Mutational analysis of a minibinder designed against a polyketide cyclase

The starting design is a helical minibinder of 93 residues, modelled against a polyketide cyclase from Pseudomonadota. All structures and changes in binding described here are computed, and none has been measured.

Target sequence: MATIWWEQAVAVPAAVAWAALRRVDRAQVLFSPVLVDGCMHGDIRELVFANGLQVKERIVSVDEQKRRVAYSAQGAPFEHHSASMQVVEDTRGGCRLIWVSDFLPDTLEEAVRPLVIEGAAAFAANLEAGHSLD

Starting binder sequence: GFEEFARRLKARMGLMFVIVETKSERYREAARELNARGVYEALAEFMREEYFSSKSPKAKEILVRQKEVLDRIYREAGYDPPEDELFDAERRR

Binder helix 2 lays L15, M16, V18, I19 and T22 across a largely nonpolar patch that includes target L53, P77, A111 and L115. F46 of helix 4 also meets target L53. Binder E50 and S54 hydrogen-bond to target Q54, and S56 to target D37. Helix 5 brings K58, A59, I62, L63 and Q66 against target V36, V48, N51, G52 and Q54. In helix 1, K10 forms a salt bridge with target E110, and the M13 backbone bonds to target N51. Each variant mutates the current lead, the best binder so far, and is compared with it.

(1) For the T22→E variant, predicted affinity stays about level. The helix 2 threonine rests against target P77, whereas glutamate only grazes target P105, T107 and L108. The position seems open enough to accept a charge, but the mutation is not kept.

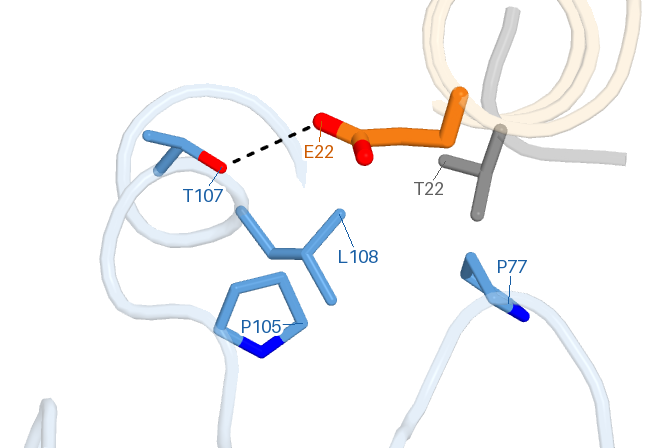
T22→E near target P77, P105, T107 and L108, with the old side chain gray, the new one orange and target residues blue. Only one of the repeated predictions is pictured each time, with dashes for its possible hydrogen bonds; the text counts only contacts that most of the models share.

(2) Computed affinity after V18→I with I62→V stands below that of the current lead. V18 in helix 2 touches target A111, and I62 in helix 5 touches target N51 and G52. One side chain grows as the other shrinks, and with no reliable model of the complex, neither can be singled out.

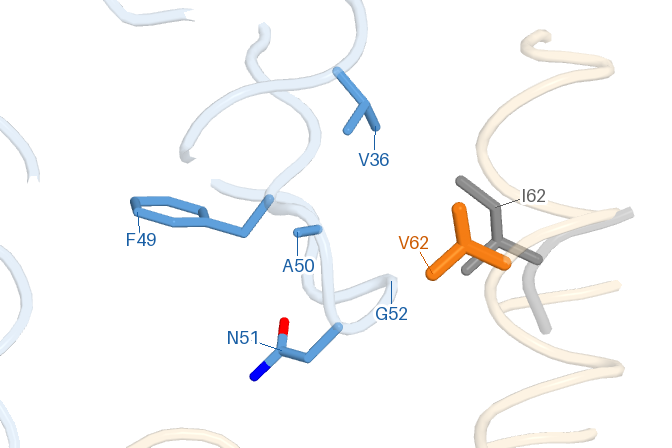
I62→V beside target V36, F49, A50, N51 and G52.

(3) With L63→I, predicted affinity decreases sharply. This helix 5 leucine lies against target G52, which has no side chain and so allows a close approach to the backbone. The variant cannot be placed with confidence. Since isoleucine is just as hydrophobic, shape probably matters here.

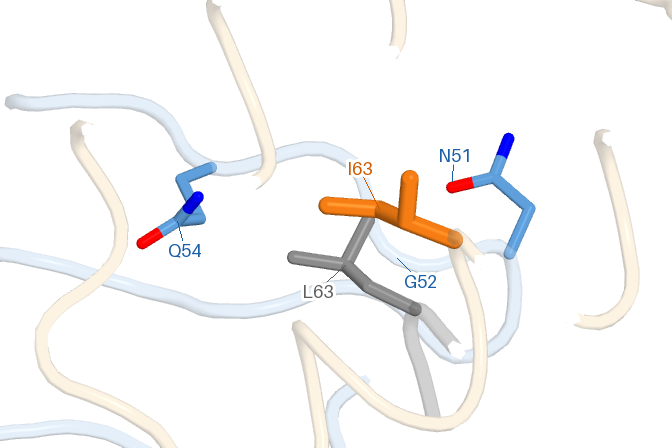
L63→I with target N51, G52 and Q54.

(4) S54→D severely undermines the modelled interaction. The serine, in a binder loop, hydrogen-bonds to target Q54. The variant's pose is uncertain, but aspartate adds a charge and cannot donate a hydrogen bond as the hydroxyl can, which may explain the loss.

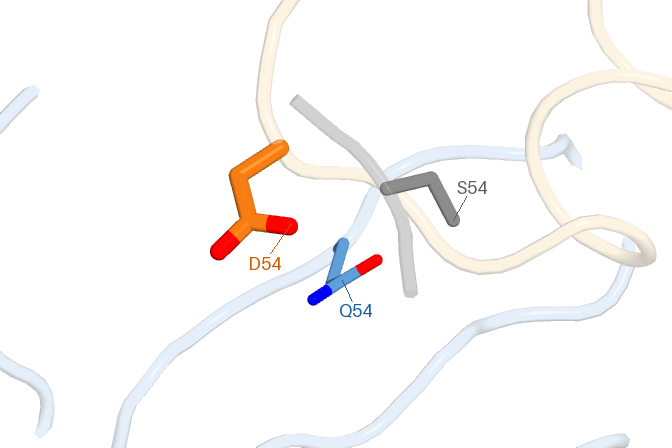
S54→D next to target Q54.

(5) T22→S is predicted to hurt binding, and leaves the binder without a dependable pose. Serine lacks a methyl group that may support the contact with target P77. Glutamate is tolerated without that contact, however, so serine may simply be too small to offer anything in its place.

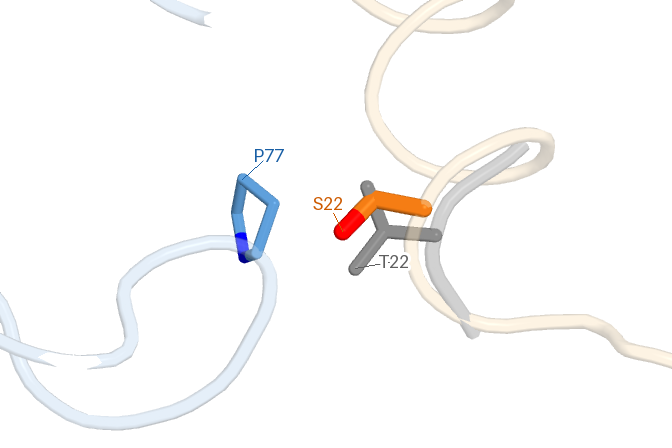
T22→S next to target P77.

(6) For the A59→E variant, computed affinity falls steeply. The helix 5 alanine sits against target V48 and Q54. No trustworthy complex emerges, and a long, charged side chain probably cannot fit a space suited to a methyl group.

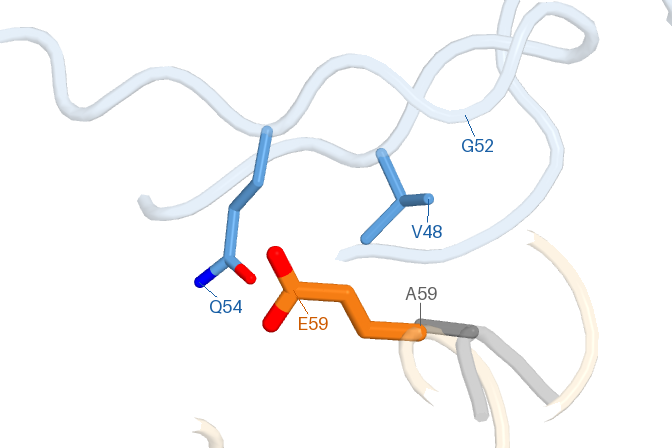
A59→E with target V48, G52 and Q54.

(7) Predicted affinity after L15→K stands below that of the current lead. The helix 2 leucine nestles among target L53, A111 and L115. How the variant docks is unclear, but placing a charge among these nonpolar groups is likely to be costly.

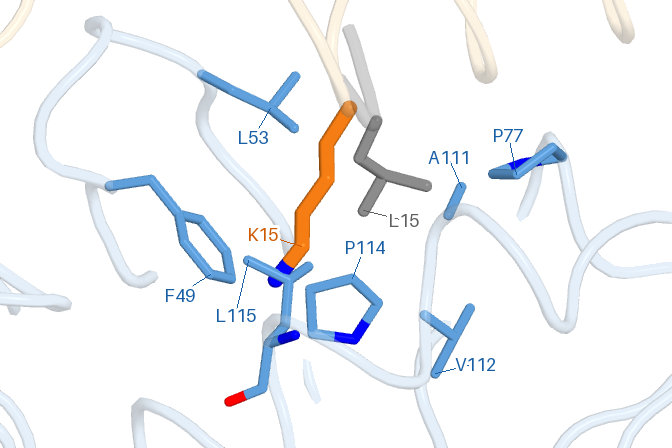
L15→K, laid onto the earlier design's pose, with target F49, L53, P77, A111, V112, P114 and L115.

(8) With L63→H, affinity is expected to decrease greatly. The model again settles on no convincing arrangement. A flat, polar ring appears to be a poor substitute for leucine's aliphatic surface over target G52.

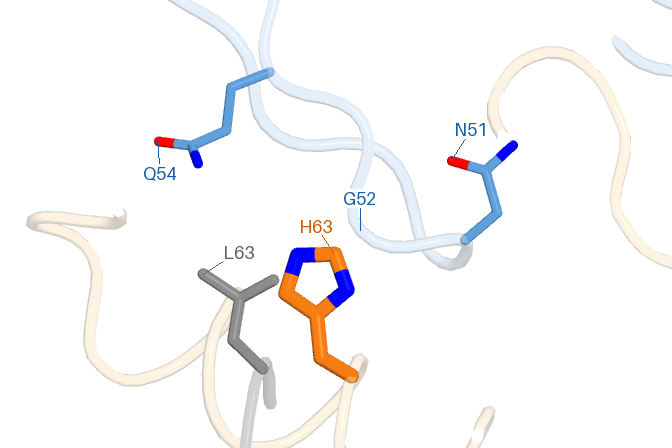
L63→H with target N51, G52 and Q54.

(9) M13→R undermines the predicted interaction. This helix 1 residue bonds to target N51 through its backbone, which arginine retains. The contacts therefore do not explain the loss, and the variant's placement is too doubtful to help.

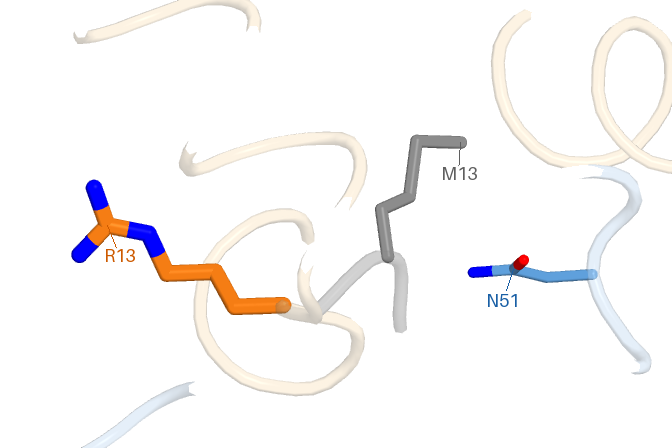
M13→R, laid onto the earlier design's pose, near target N51.

(10) I19→R hurts computed binding badly. The helix 2 isoleucine lies against target L53 and P77. No firm pose is found for the variant, whose bulky, charged side chain presumably suits this nonpolar surface poorly.

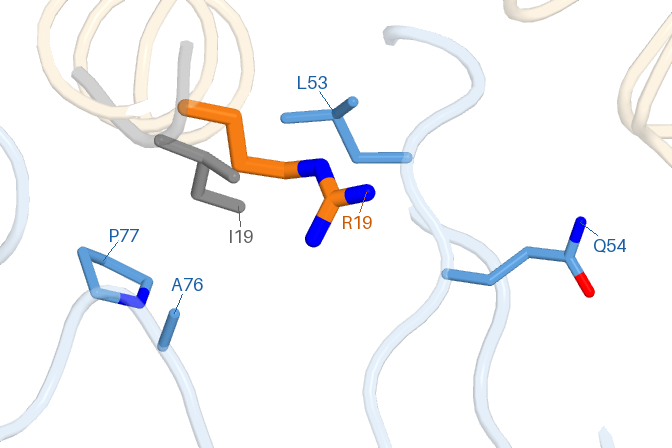
I19→R with target L53, Q54, A76 and P77.

(11) For the variant combining M13→A and E50→D, predicted affinity falls far. M13 bonds to target N51, while E50 in helix 4 bonds to both the backbone and side chain of target Q54. Aspartate may be too short to do the same, but the complex is poorly defined and the two mutations cannot be separated.

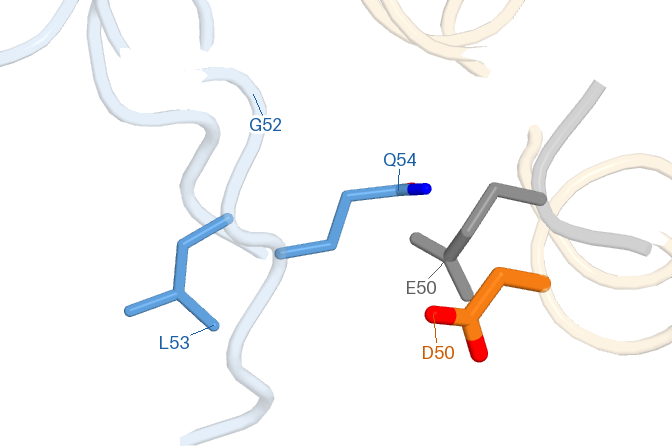
E50→D with target G52, L53 and Q54.

(12) Modelled affinity after E50→Q stands above that of the current lead. Glutamine keeps the bond to the backbone of target Q54, and its own backbone still bonds to that residue, although the link between the side chains drops out. The gain may come from keeping glutamate's reach while shedding a charge that is costly to bury. This variant becomes the current lead.

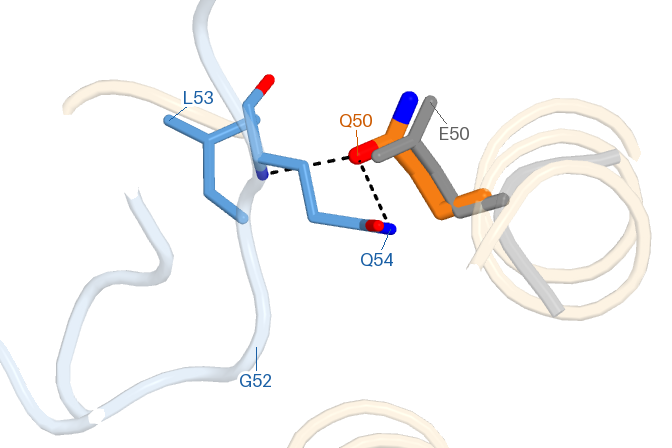
E50→Q with target G52, L53 and Q54.

(13) With I62→A, predicted affinity increases greatly. In the current lead, the isoleucine touches target V36, N51 and G52, while alanine meets only N51. Less contact thus accompanies a better result, suggesting that the branched side chain crowds the target loop or that alanine steadies helix 5. The earlier valine, tested only alongside another mutation, cannot decide the matter. A62 is carried forward with Q50.

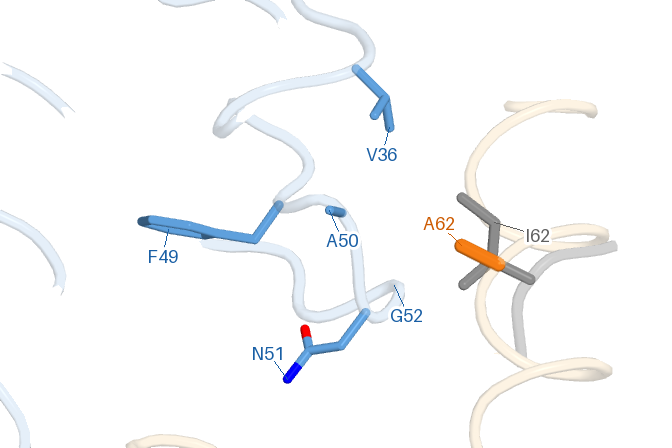
I62→A beside target V36, F49, A50, N51 and G52.

(14) S56→W leaves the computed strength of the interaction about the same. The loop serine's hydrogen bond to target D37 gives way to broad contact with target D37, G38, C39, V48 and Q54. Binder K55 gains a salt bridge to target E46, and K58 a bond to the target V36 backbone. However, the Q50 backbone loses its bond to target Q54, and Q66 leaves target N51. Gains and losses seem to cancel, and serine stays.

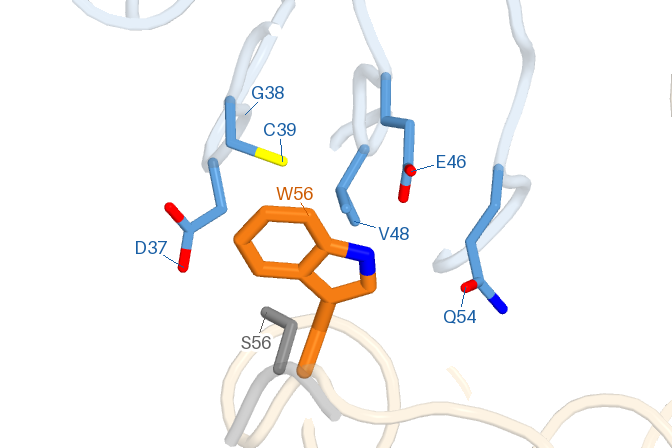
S56→W with target D37, G38, C39, E46, V48 and Q54.

(15) L63→Q is predicted to hurt binding severely, and no credible docking is obtained. Together with the isoleucine and histidine variants, this suggests that the site over target G52 needs both leucine's shape and its nonpolar character.

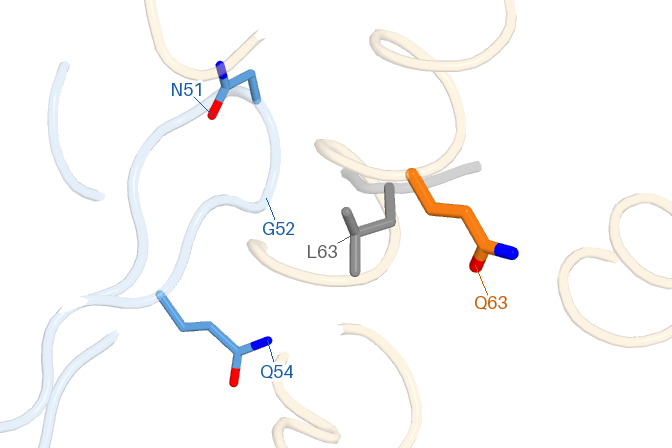
L63→Q, laid onto the earlier design's pose, with target N51, G52 and Q54.

(16) For the L15→D variant, predicted affinity falls. Leucine here contacts target L53, P77 and L115, whereas aspartate touches L53 and A111 and hydrogen-bonds to target N51. Binder T22 gains target L108 and K58 bonds to the target V36 backbone, but V18 loses target P77 and K23 loses target A76. As with lysine, the likely cost is a charge replacing hydrophobic packing, which the new bonds do not repay.

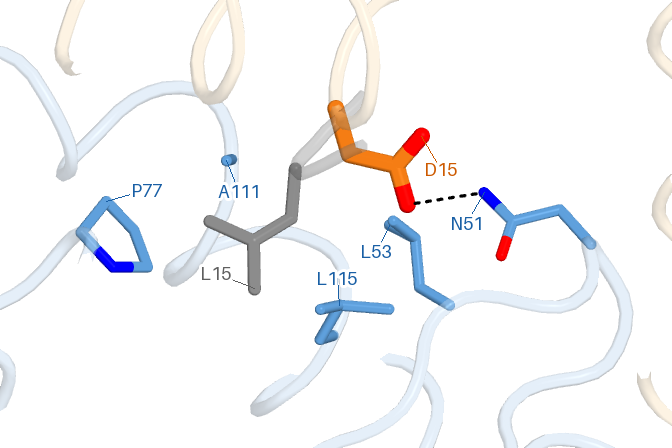
L15→D with target N51, L53, P77, A111 and L115.

(17) Computed affinity after Q50→Y stands far below that of the current lead. Tyrosine leans on target L53 and still bonds to the target Q54 backbone, but the bond from its own backbone is lost. Binder I19, T22 and K23 also lose target L53, P77 and A76, respectively, suggesting that the ring displaces helix 2.

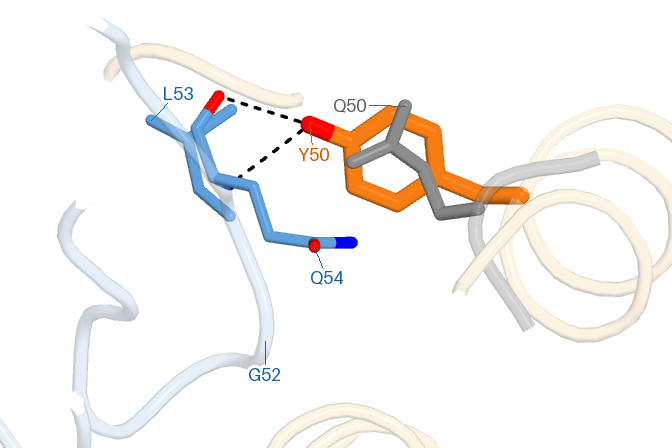
Q50→Y with target G52, L53 and Q54.

(18) With V18→A and I19→T together, affinity is expected to increase. Position 18 keeps target P77 but gives up L108. Position 19 goes from resting on target L53 and P77 to just brushing them and A76. Meanwhile, binder L15 gains target A111 and T22 gains target A76, so smaller side chains may let helix 2 settle more favorably. Neither mutation can be credited alone, and both enter the current lead.

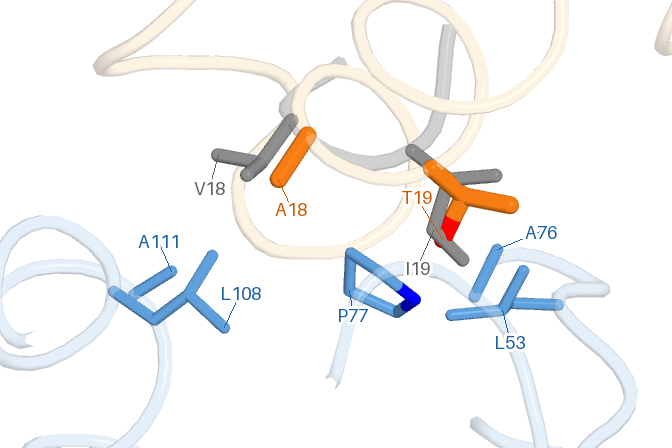
V18→A and I19→T with target L53, A76, P77, L108 and A111.

(19) L15→F with A59→V strongly undermines the predicted interaction. L15 is by now surrounded by target L53, P77, F78, A111 and L115, and A59 abuts target V48. Either larger side chain could overfill its site, but the pose is unresolved and the cause remains open.

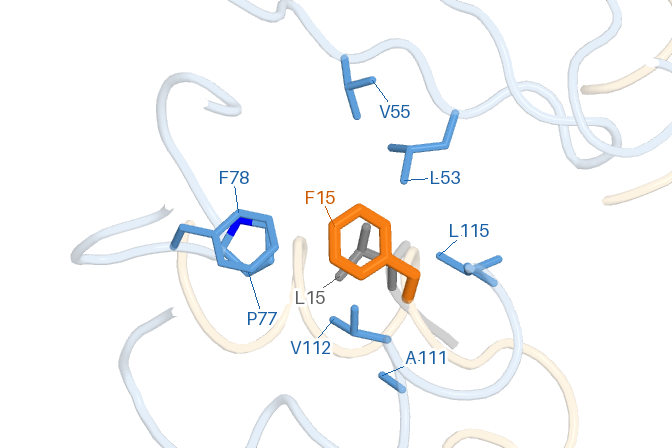
L15→F with target L53, V55, P77, F78, A111, V112 and L115.

The best design overall carries V18→A, I19→T, E50→Q and I62→A. Its interface is modelled with confidence, and its predicted binding is far better than that of the starting design.

Final binder sequence: GFEEFARRLKARMGLMFATVETKSERYREAARELNARGVYEALAEFMREQYFSSKSPKAKEALVRQKEVLDRIYREAGYDPPEDELFDAERRR

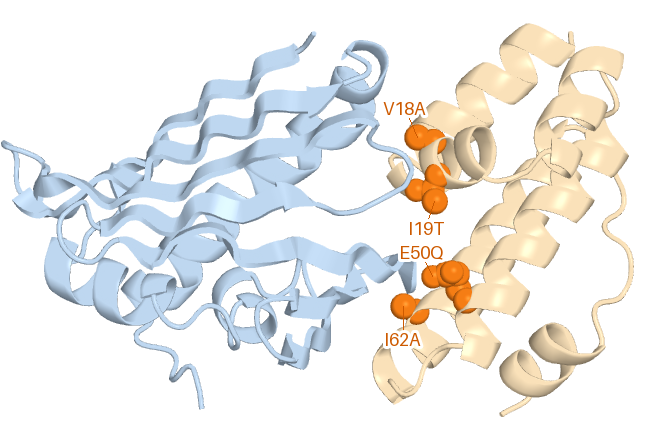
The final complex, with the target pale blue, the binder pale orange and side chains that differ from the start as orange spheres.

Against this target, the predictions favor a close, uncrowded fit. Leucine suits binder position 15, in the hydrophobic patch of target L53, P77, F78, A111 and L115, and position 63, over target G52. Binder M16 and F46 also cover target L53, though neither is varied here. Small side chains are favored nearby: alanine at 59 against target V48, alanine at 62 against target N51, and alanine with threonine at 18 and 19, as a pair, near target P77. Target Q54 is best served by neutral hydrogen-bonding partners, glutamine at binder position 50 and serine at 54. Positions 22 and 56 allow more latitude, accepting glutamate and tryptophan respectively without gain, although serine at 22 is disfavored.

The predictions argue against a charge at binder position 15, arginine at 13 or 19, an acidic residue at 54 or 59, tyrosine at 50, and isoleucine or polar replacements at 63. They also caution against adding contacts for their own sake, since the largest computed gain comes from making a side chain smaller.